# A minibinder for the antitoxin SocA-like Panacea domain-containing protein

The target was the antitoxin SocA-like Panacea domain-containing protein.

Target sequence: MEQSPQNISGFDITDVANWFLVKEPIQHKKLQKLCYYAVAWHYTLLDAPVCQNDEFQAWVHGPVNRKLFDKYKNKKWLPISKISEADVPEFDVLSEEVLEFVWESYGDSSGDRLERISHNEDPWKNARGTLRPKENSENVISVDDMKRFYGALFESAQLV

Starting binder: GEARRQRYIVLAKGFIVAITADIEGLDRELAEVVADHEAGGPMSDEDYEADVKDYKDTRALLLVRKARLQALLRELQAQ

Structure prediction before any mutation:
């Protein structure tokens, strides 16, 4: 058996968000996308969830986690405050390496730019299906699509 | 240690390819936008110009991130 349906992560999506917030204050849209890529790459590279409550929906403006949305919707355009390193749990070494590379790859991008990147990727596009570009949706972005899309990119890179 | 260095090489290679694929996807999308507009599509000139600018700004950002990972990869391989 690969992994349990309940997956054994003791962390929550808010712990992943807080890991990024140690770096700097982050606007809500950008934080959502960073957490999306953390979840997606962790599934792809380690074949396991980084956290619980990790479902993302294919909203007009890219992937959104409902729990993070509810937590931060009152911030609107204002950056979410930086978190003290002491308030973030220790992820295991391999998980933290994934988070570090997600930050290195995406961390300088605005939320608007991460939205555009996500719009060009199969996981978001497949969850949108035939919806019009501005049509609202709560369709769930498939973990299998994440693993397939990002996995194919990663495997090709290793073929030297 | 050496195990960490090797994992980082694998990660850097993979994320460089992922960013490269994102750039290629944006290039294809822009080509479609340009072709539709030149063929008399419904997008206003103003909306078209904004879309092209957003594409170019996104592409420039991806190139910077790719270059940073390439520099990291060179560092790791030189050790």
């Amino acid at each position: 058996m690969e992994q349990s349906p309940q997956n054994i992560s003791g962390f929550d999506i808010t712990d992943v968000a807080n890991w990024f917030l140690v770096k700097e204050p982050i606007q809500h849209k950008k934080l959502q996308k960073l957490c999306y890529y953390a979840v997606a790459w962790h599934y792809t590279l380690l074949d396991a969830p980084v956290c619980q409550n990790d479902e993302f929906q294919a909203w007009v403006h890219g992937p959104v986690n409902r729990k993070l949305f509810d937590k931060y919707k009152n911030k609107k355009w204002l950056p979410i405050s930086k978190i003290s390193e002491a308030d973030v749990p220790e992820f295991d070494v391999l998980s933290e390496e994934v988070l570090e590379f997600v930050w290195e790859s995406y961390g300088d991008s605005s939320g608007d730019r991460l939205e555009r990147i996500s719009h060009n990727e199969d996981p978001w596009k497949n969850a949108r299906g035939t919806l019009r570009p501005k049509e609202n949706s709560e369709n769930v972005i498939s973990v299998d699509d994440m693993k397939r899309f990002y996995g194919a990119l990663f495997e090709s890179a290793q073929l030297v | 240690g050496e195990a960490r260095r090797q994992r980082y090489i694998v990660l850097a290679k993979g994320f460089i390819v992922a960013i490269t694929a994102d750039i290629e996807g944006l290039d294809r999308e822009l080509a479609e936008v340009v072709a539709d507009h030149e063929a008399g599509g419904p997008m206003s000139d103003e909306d078209y110009e904004a879309d092209v600018k957003d594409y170019k700004d996104t592409r420039a950002l991806l190139l910077v991130r790719k270059a940073r990972l390439q520099a990291l990869l060179r560092e790791l391989q030189a050790q």

All structures and changes in binding described here were predicted by computation, and none was measured.

## Around target E97 and R116

The first variant, R7I in the binder's first helix, was far less likely to bind than the starting design, by the model. Binder R7 had rested against target L94 and formed a salt bridge with target E97. Arginine can do both because its charged tip sits on a long hydrocarbon stem. With isoleucine there, the binder could not be placed reliably on the target, so the new contacts were unknown. Loss of the salt bridge was a plausible cause, and R7 stayed.

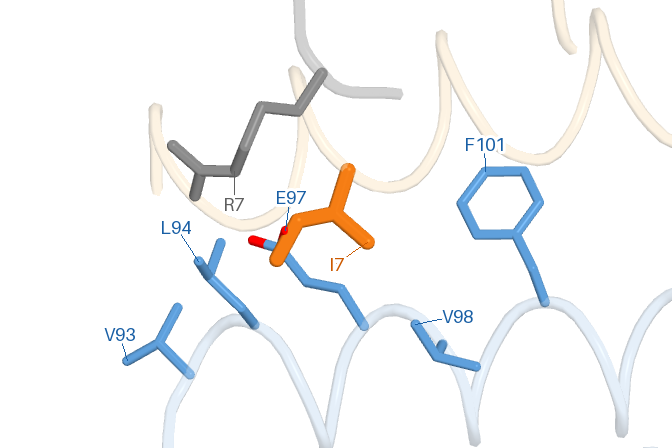
R7I laid onto the earlier design's pose, with the old side chain gray, the new one orange, and target V93, L94, E97, V98 and F101 blue. Only one of the repeated predictions is pictured each time, with dashes for its possible hydrogen bonds; a bond that most other predictions lack is treated as absent in the text.

Y55I, in the binder's second helix, was computed to be strongly favorable. The tyrosine had made no consistent contact with the target, whereas the isoleucine lay against target R116. Binder T58, about one helical turn away, also gained a contact with target I117. The smaller side chain may have let this stretch of helix settle closer to the target, a reminder that an edit can act through its neighbors. This variant became the best design so far.

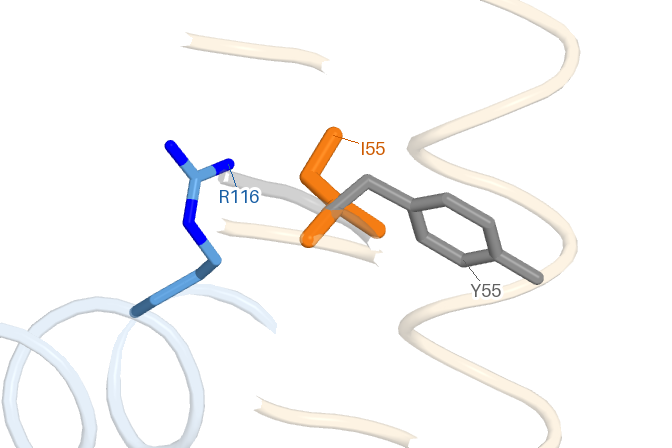
Y55I beside target R116.

D51N, a turn earlier on the same helix, was expected to neither help nor hurt. The aspartate's salt bridge to target R116 became a hydrogen bond from the asparagine, which has a similar shape but no charge. A polar contact seemed sufficient here, perhaps because binder E29 and D54 also offered negative charge to that arginine. The edit was not carried forward.

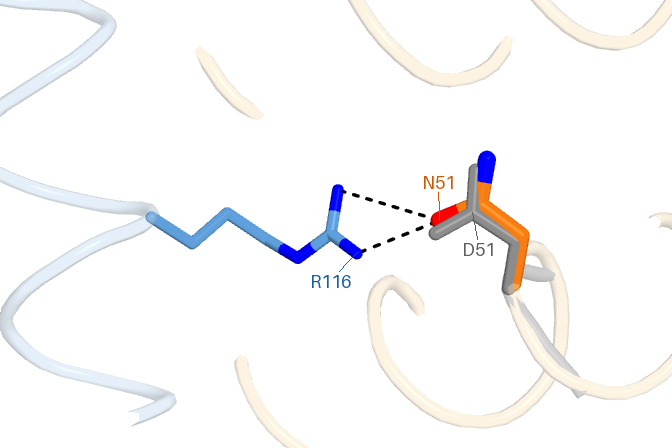
D51N with target R116.

## Along the target helix from R113 to N120

By the model, G25H in the first helix made binding much less likely than for the best design so far. The glycine had only grazed target N120. The histidine pressed against that residue, but binder E29 stopped lying along target R116. Glycine has no side chain and so allows a close approach, which a bulky ring may have disturbed. Adding a contact was not enough to improve the interface, and G25 was retained.

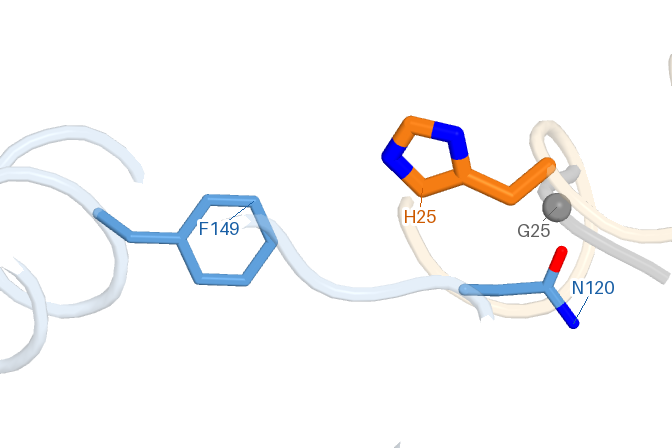
G25H near target N120 and F149.

L62R, in the second helix, was computed to be strongly unfavorable. The leucine had made a hydrophobic contact with target I117. The arginine instead formed a salt bridge with target E104, and the binder sat differently on the target. A long, charged side chain probably fitted poorly against I117, and the new ion pair belonged to an arrangement that fared worse overall. The best design so far kept its leucine.

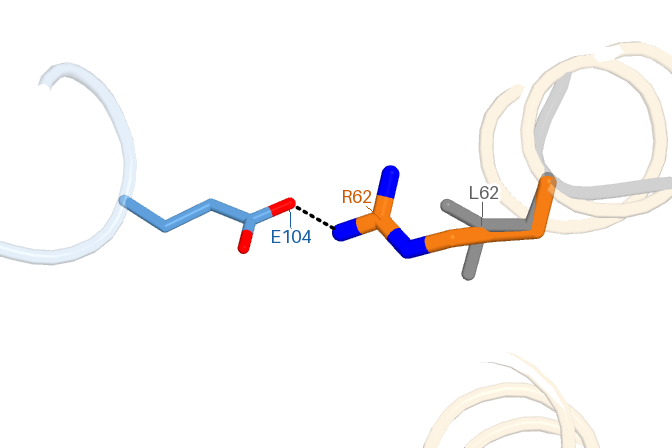
L62R and target E104, with the old binder laid onto the new pose.

The next edit, D54T in the second helix, was expected to hurt. In the best design so far, binder D54 formed salt bridges with target R113 and R116. The uncharged threonine held no lasting contact with the target, and the binder again changed position. This suggested that D54 helped to locate the helix against the two arginines, although the edit altered shape as well as charge. It was set aside.

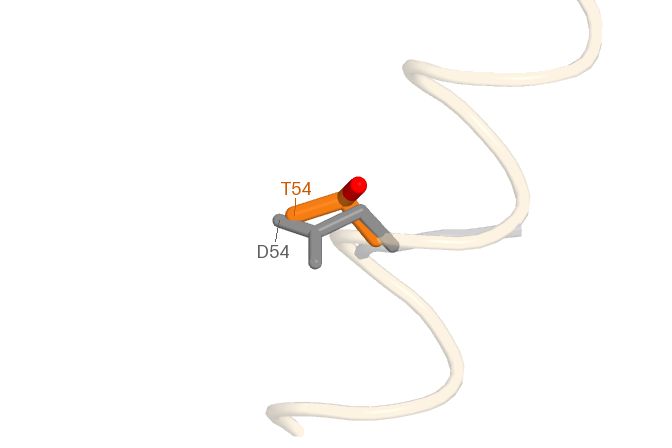
D54T with the old binder laid onto the new pose and no target residue near enough to draw.

## Target W41, F154 and the stretch from L94 to S109

With G14T in the first helix, the binder was more likely to bind, by the model. The glycine had been at the edge of contact with target F154, A157 and Q158, while the threonine nestled against the aromatic side chains of target W41 and F154. Binder F15 also gained a contact with target Y106, though the backbone hydrogen bond between binder V10 and target Q158 was lost. Threonine probably filled space that glycine had left empty. Compared with G25H, this showed that the result of replacing a glycine can depend on both the site and the replacement. G14T joined Y55I in the best design so far.

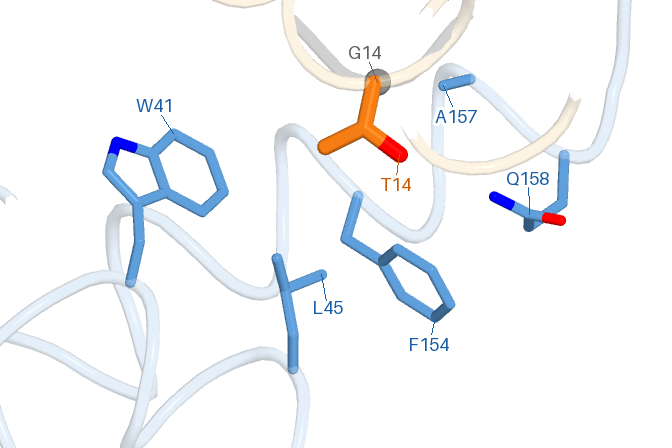
G14T among target W41, L45, F154, A157 and Q158.

R7E, a charge reversal in the first helix, was computed to be unfavorable. The glutamate lost the arginine's contact with target L94 and lay against target E97, putting two negative charges together where there had been a salt bridge. Binder R4 formed its own salt bridge with E97, which may have softened the loss. Both replacements at position 7 had removed the same ion pair and both fared worse, which pointed to the value of a positive charge there. R7 again stayed.

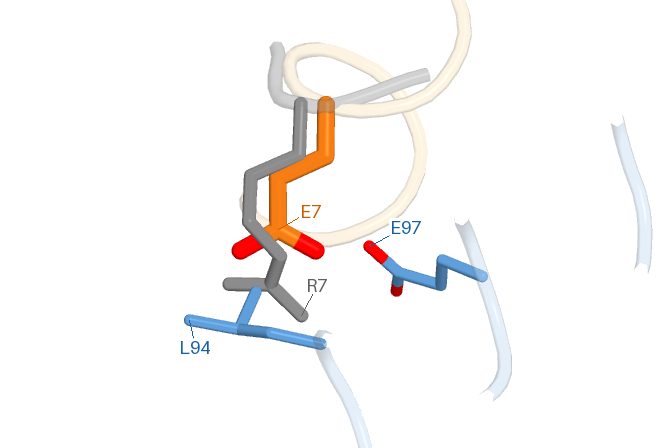
R7E next to target L94 and E97.

R65V, in the second helix, was expected to help. The arginine had touched target S105 and Y106 and made hydrogen bonds to target S109 and the backbone of S105. The valine kept only a contact with S105, and a hydrogen bond from binder Y8 to target E100 disappeared too. These contacts did not explain the gain. One possibility was that confining a flexible, charged arginine and stripping away its water cost more than its hydrogen bonds repaid. The edit was added to Y55I and G14T in the best design so far.

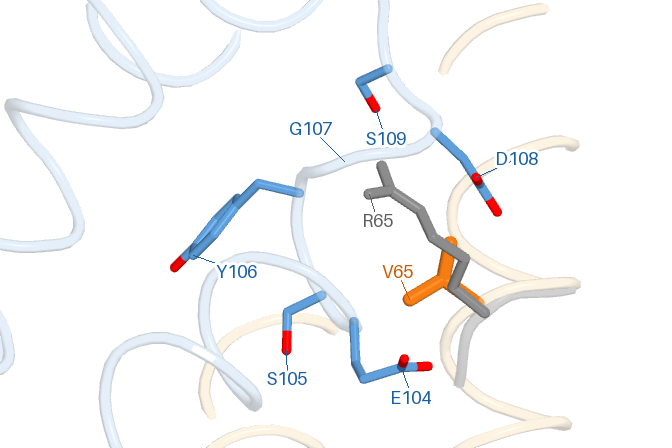
R65V alongside the target segment from E104 to S109.

## The side chains facing target R113, R116 and N120

T58V, in the second helix, left the binder about as likely to bind as the best design so far, by the model. Threonine and valine both sat against target R113 and I117. They have nearly the same branched shape, with a methyl group in valine where threonine has a hydroxyl, so shape appeared to matter more than polarity here. T58 remained.

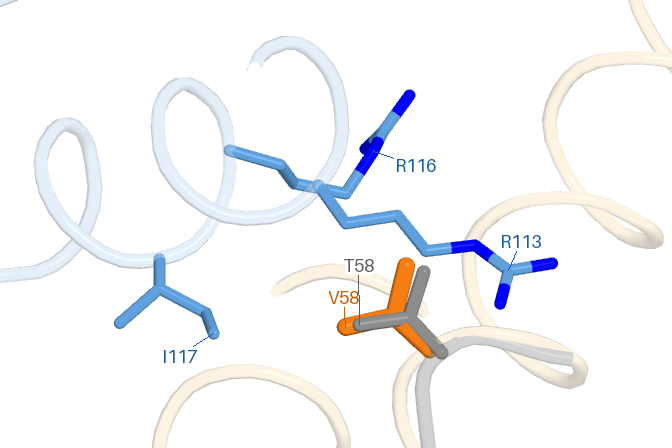
T58V facing target R113, R116 and I117.

E29D, which shortened an acidic side chain in the first helix, was computed to be neutral. The aspartate no longer lay along target R116, but it preserved the salt bridge to that residue and the hydrogen bond to target N120. The carboxylate thus seemed more important than the chain's length. This also cautioned against blaming the G25H result solely on the loss of the same E29 contact. The edit was not kept.

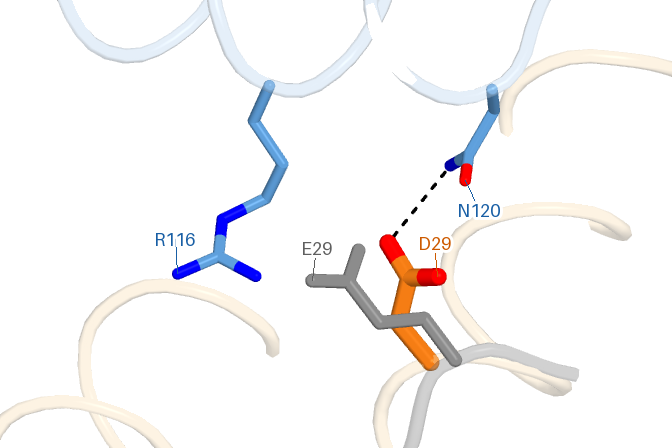
E29D with target R116 and N120.

## Near target E97, L153, I117 and D108

R4Y, near the binder's N terminus, was expected to make little difference. Arginine and tyrosine alike only brushed target E97. Although binder R4 had paired with E97 in the R7E variant, it appeared to contribute little while R7 was present. The best design so far was unchanged.

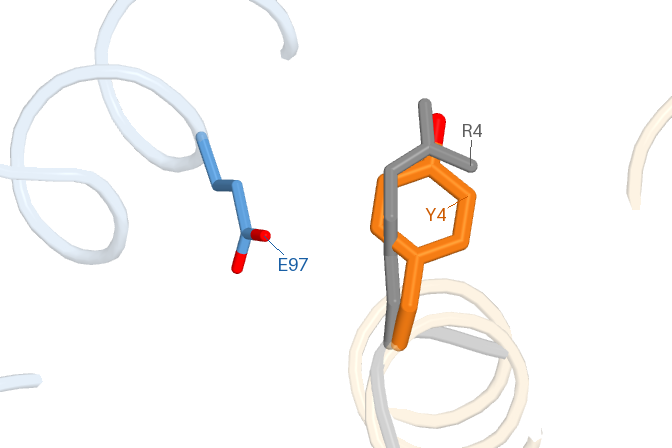
R4Y near target E97.

By the model, V17M in the first helix made binding neither more nor less likely. The methionine kept the valine's contacts with target L153 and A157 and also reached target S156. Elsewhere, binder T14 gained a hydrogen bond to target Q158, and binder A21 met target L153. The added contacts brought no predicted benefit, perhaps because holding a flexible methionine in place has its own cost. V17 was retained.

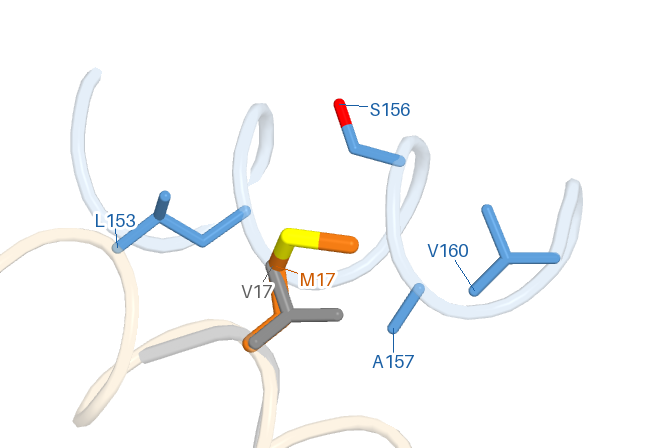
V17M beside target L153, S156, A157 and V160.

L62M, in the second helix, was computed to be neither favorable nor unfavorable. Methionine leaned on target I117 just as leucine had. Read together with L62R, this suggested that the position could accept a different shape provided the side chain stayed hydrophobic. The edit was not adopted.

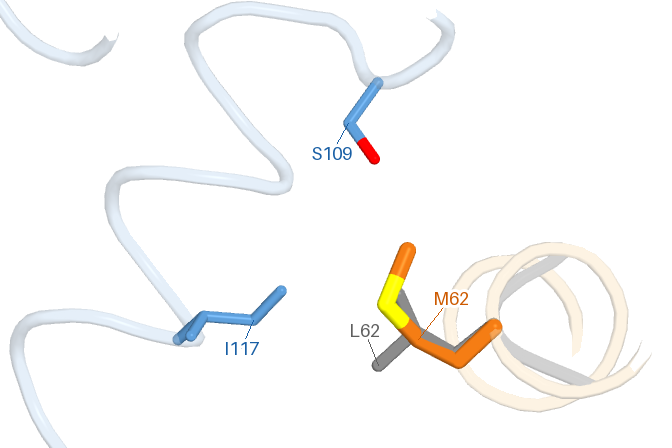
L62M with target S109 and I117.

L11I, in the first helix, was expected to leave binding much as it was. The leucine had contacted target E97 and F101, and the isoleucine kept only F101. Binder A12 came into contact with F101 as well, while binder F15 lost touch with target L45. Moving the side chain's branch point seemed to redistribute the hydrophobic contacts without improving them, and L11 stayed.

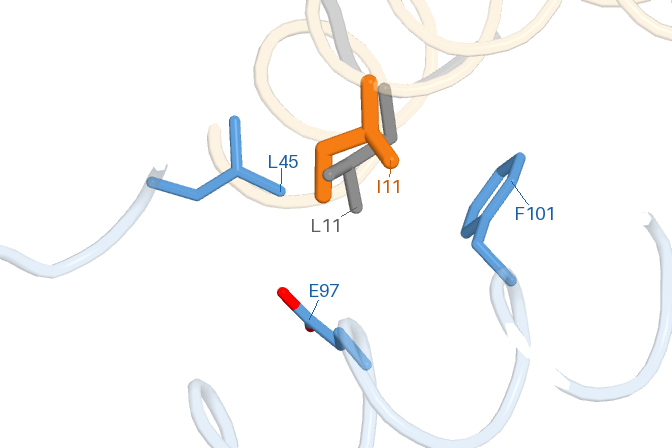
L11I among target L45, E97 and F101.

The variant with R68N in the second helix was, by the model, about as likely to bind as the best design so far. The arginine had formed salt bridges with target E104 and D108 and a hydrogen bond to the backbone of E104, yet the asparagine made no persistent contact. The contacts did not account for this tolerance, though ion pairs exposed to water often contribute less than their appearance suggests. R68 was kept.

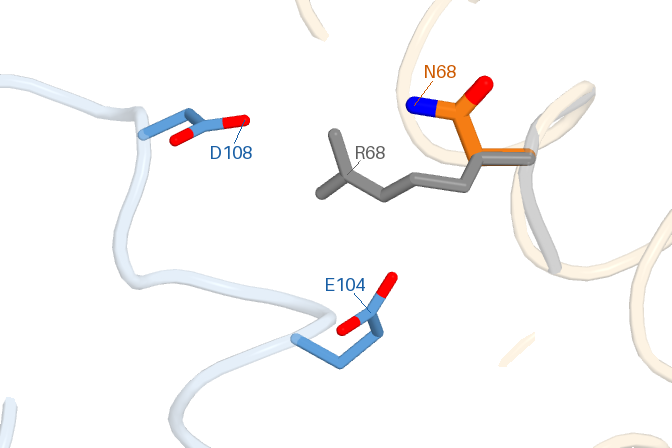
R68N opposite target E104 and D108.

R4D, a charge reversal early in the first helix, was computed to have little effect. Where the arginine had scarcely reached target E97, the aspartate put a like charge near it. The contrast with R7E suggested that position 4 was too peripheral for its charge to matter much, in agreement with R4Y. This edit was not carried forward either.

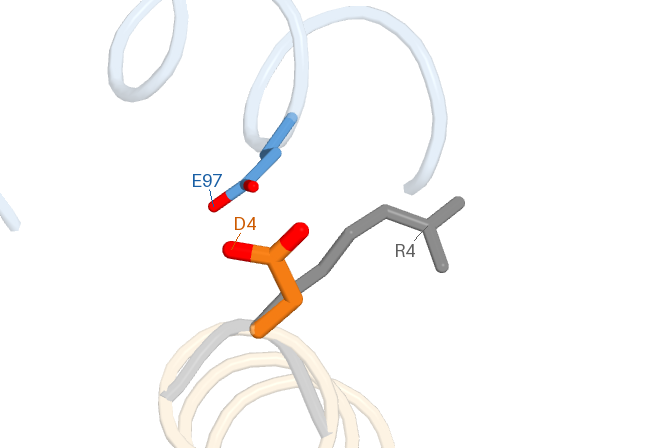
R4D beside target E97.

## The interface as a whole

The best design overall combined G14T, Y55I and R65V, and by the model it was far more likely to bind than the starting design. Its interface was predicted with confidence.

Final binder: GEARRQRYIVLAKTFIVAITADIEGLDRELAEVVADHEAGGPMSDEDYEADVKDIKDTRALLLVVKARLQALLRELQAQ

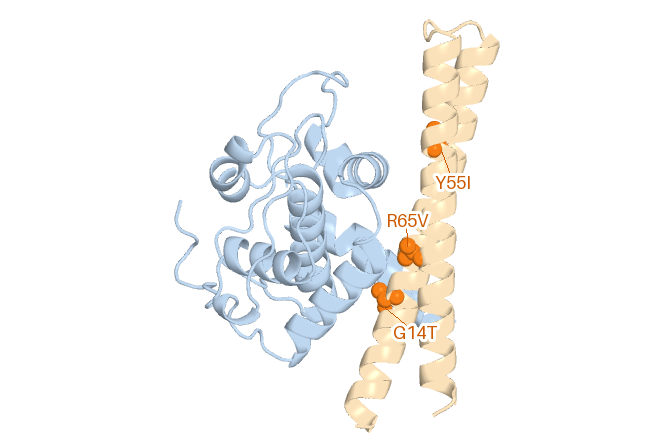
The final complex, with the target pale blue, the binder pale orange, and the side chains changed by G14T, Y55I and R65V as orange spheres.

On the binder's first helix, the predictions favored a largely hydrophobic face against target W41, F101 and F154. Threonine was preferred to glycine at position 14, while leucine or isoleucine served at 11, and valine or methionine at 17. Binder F15 lay in the middle of this patch but was never varied. Toward the N terminus, the favored residue at position 7 was arginine, paired with target E97.

Against target R113, R116 and I117, the predictions favored acidic and nonpolar binder side chains together: aspartate at 54, either acid at 29, isoleucine over tyrosine at 55, a small branched residue at 58, and leucine or methionine at 62. Beside target S105, they preferred a compact valine to arginine at binder position 65.

Binder positions 4, 51 and 68 tolerated the replacements tried. The changes to avoid, according to the predictions, were removing the positive charge at 7, trading the acid at 54 for threonine, putting a bulky histidine in place of G25, and introducing a charged arginine at 62.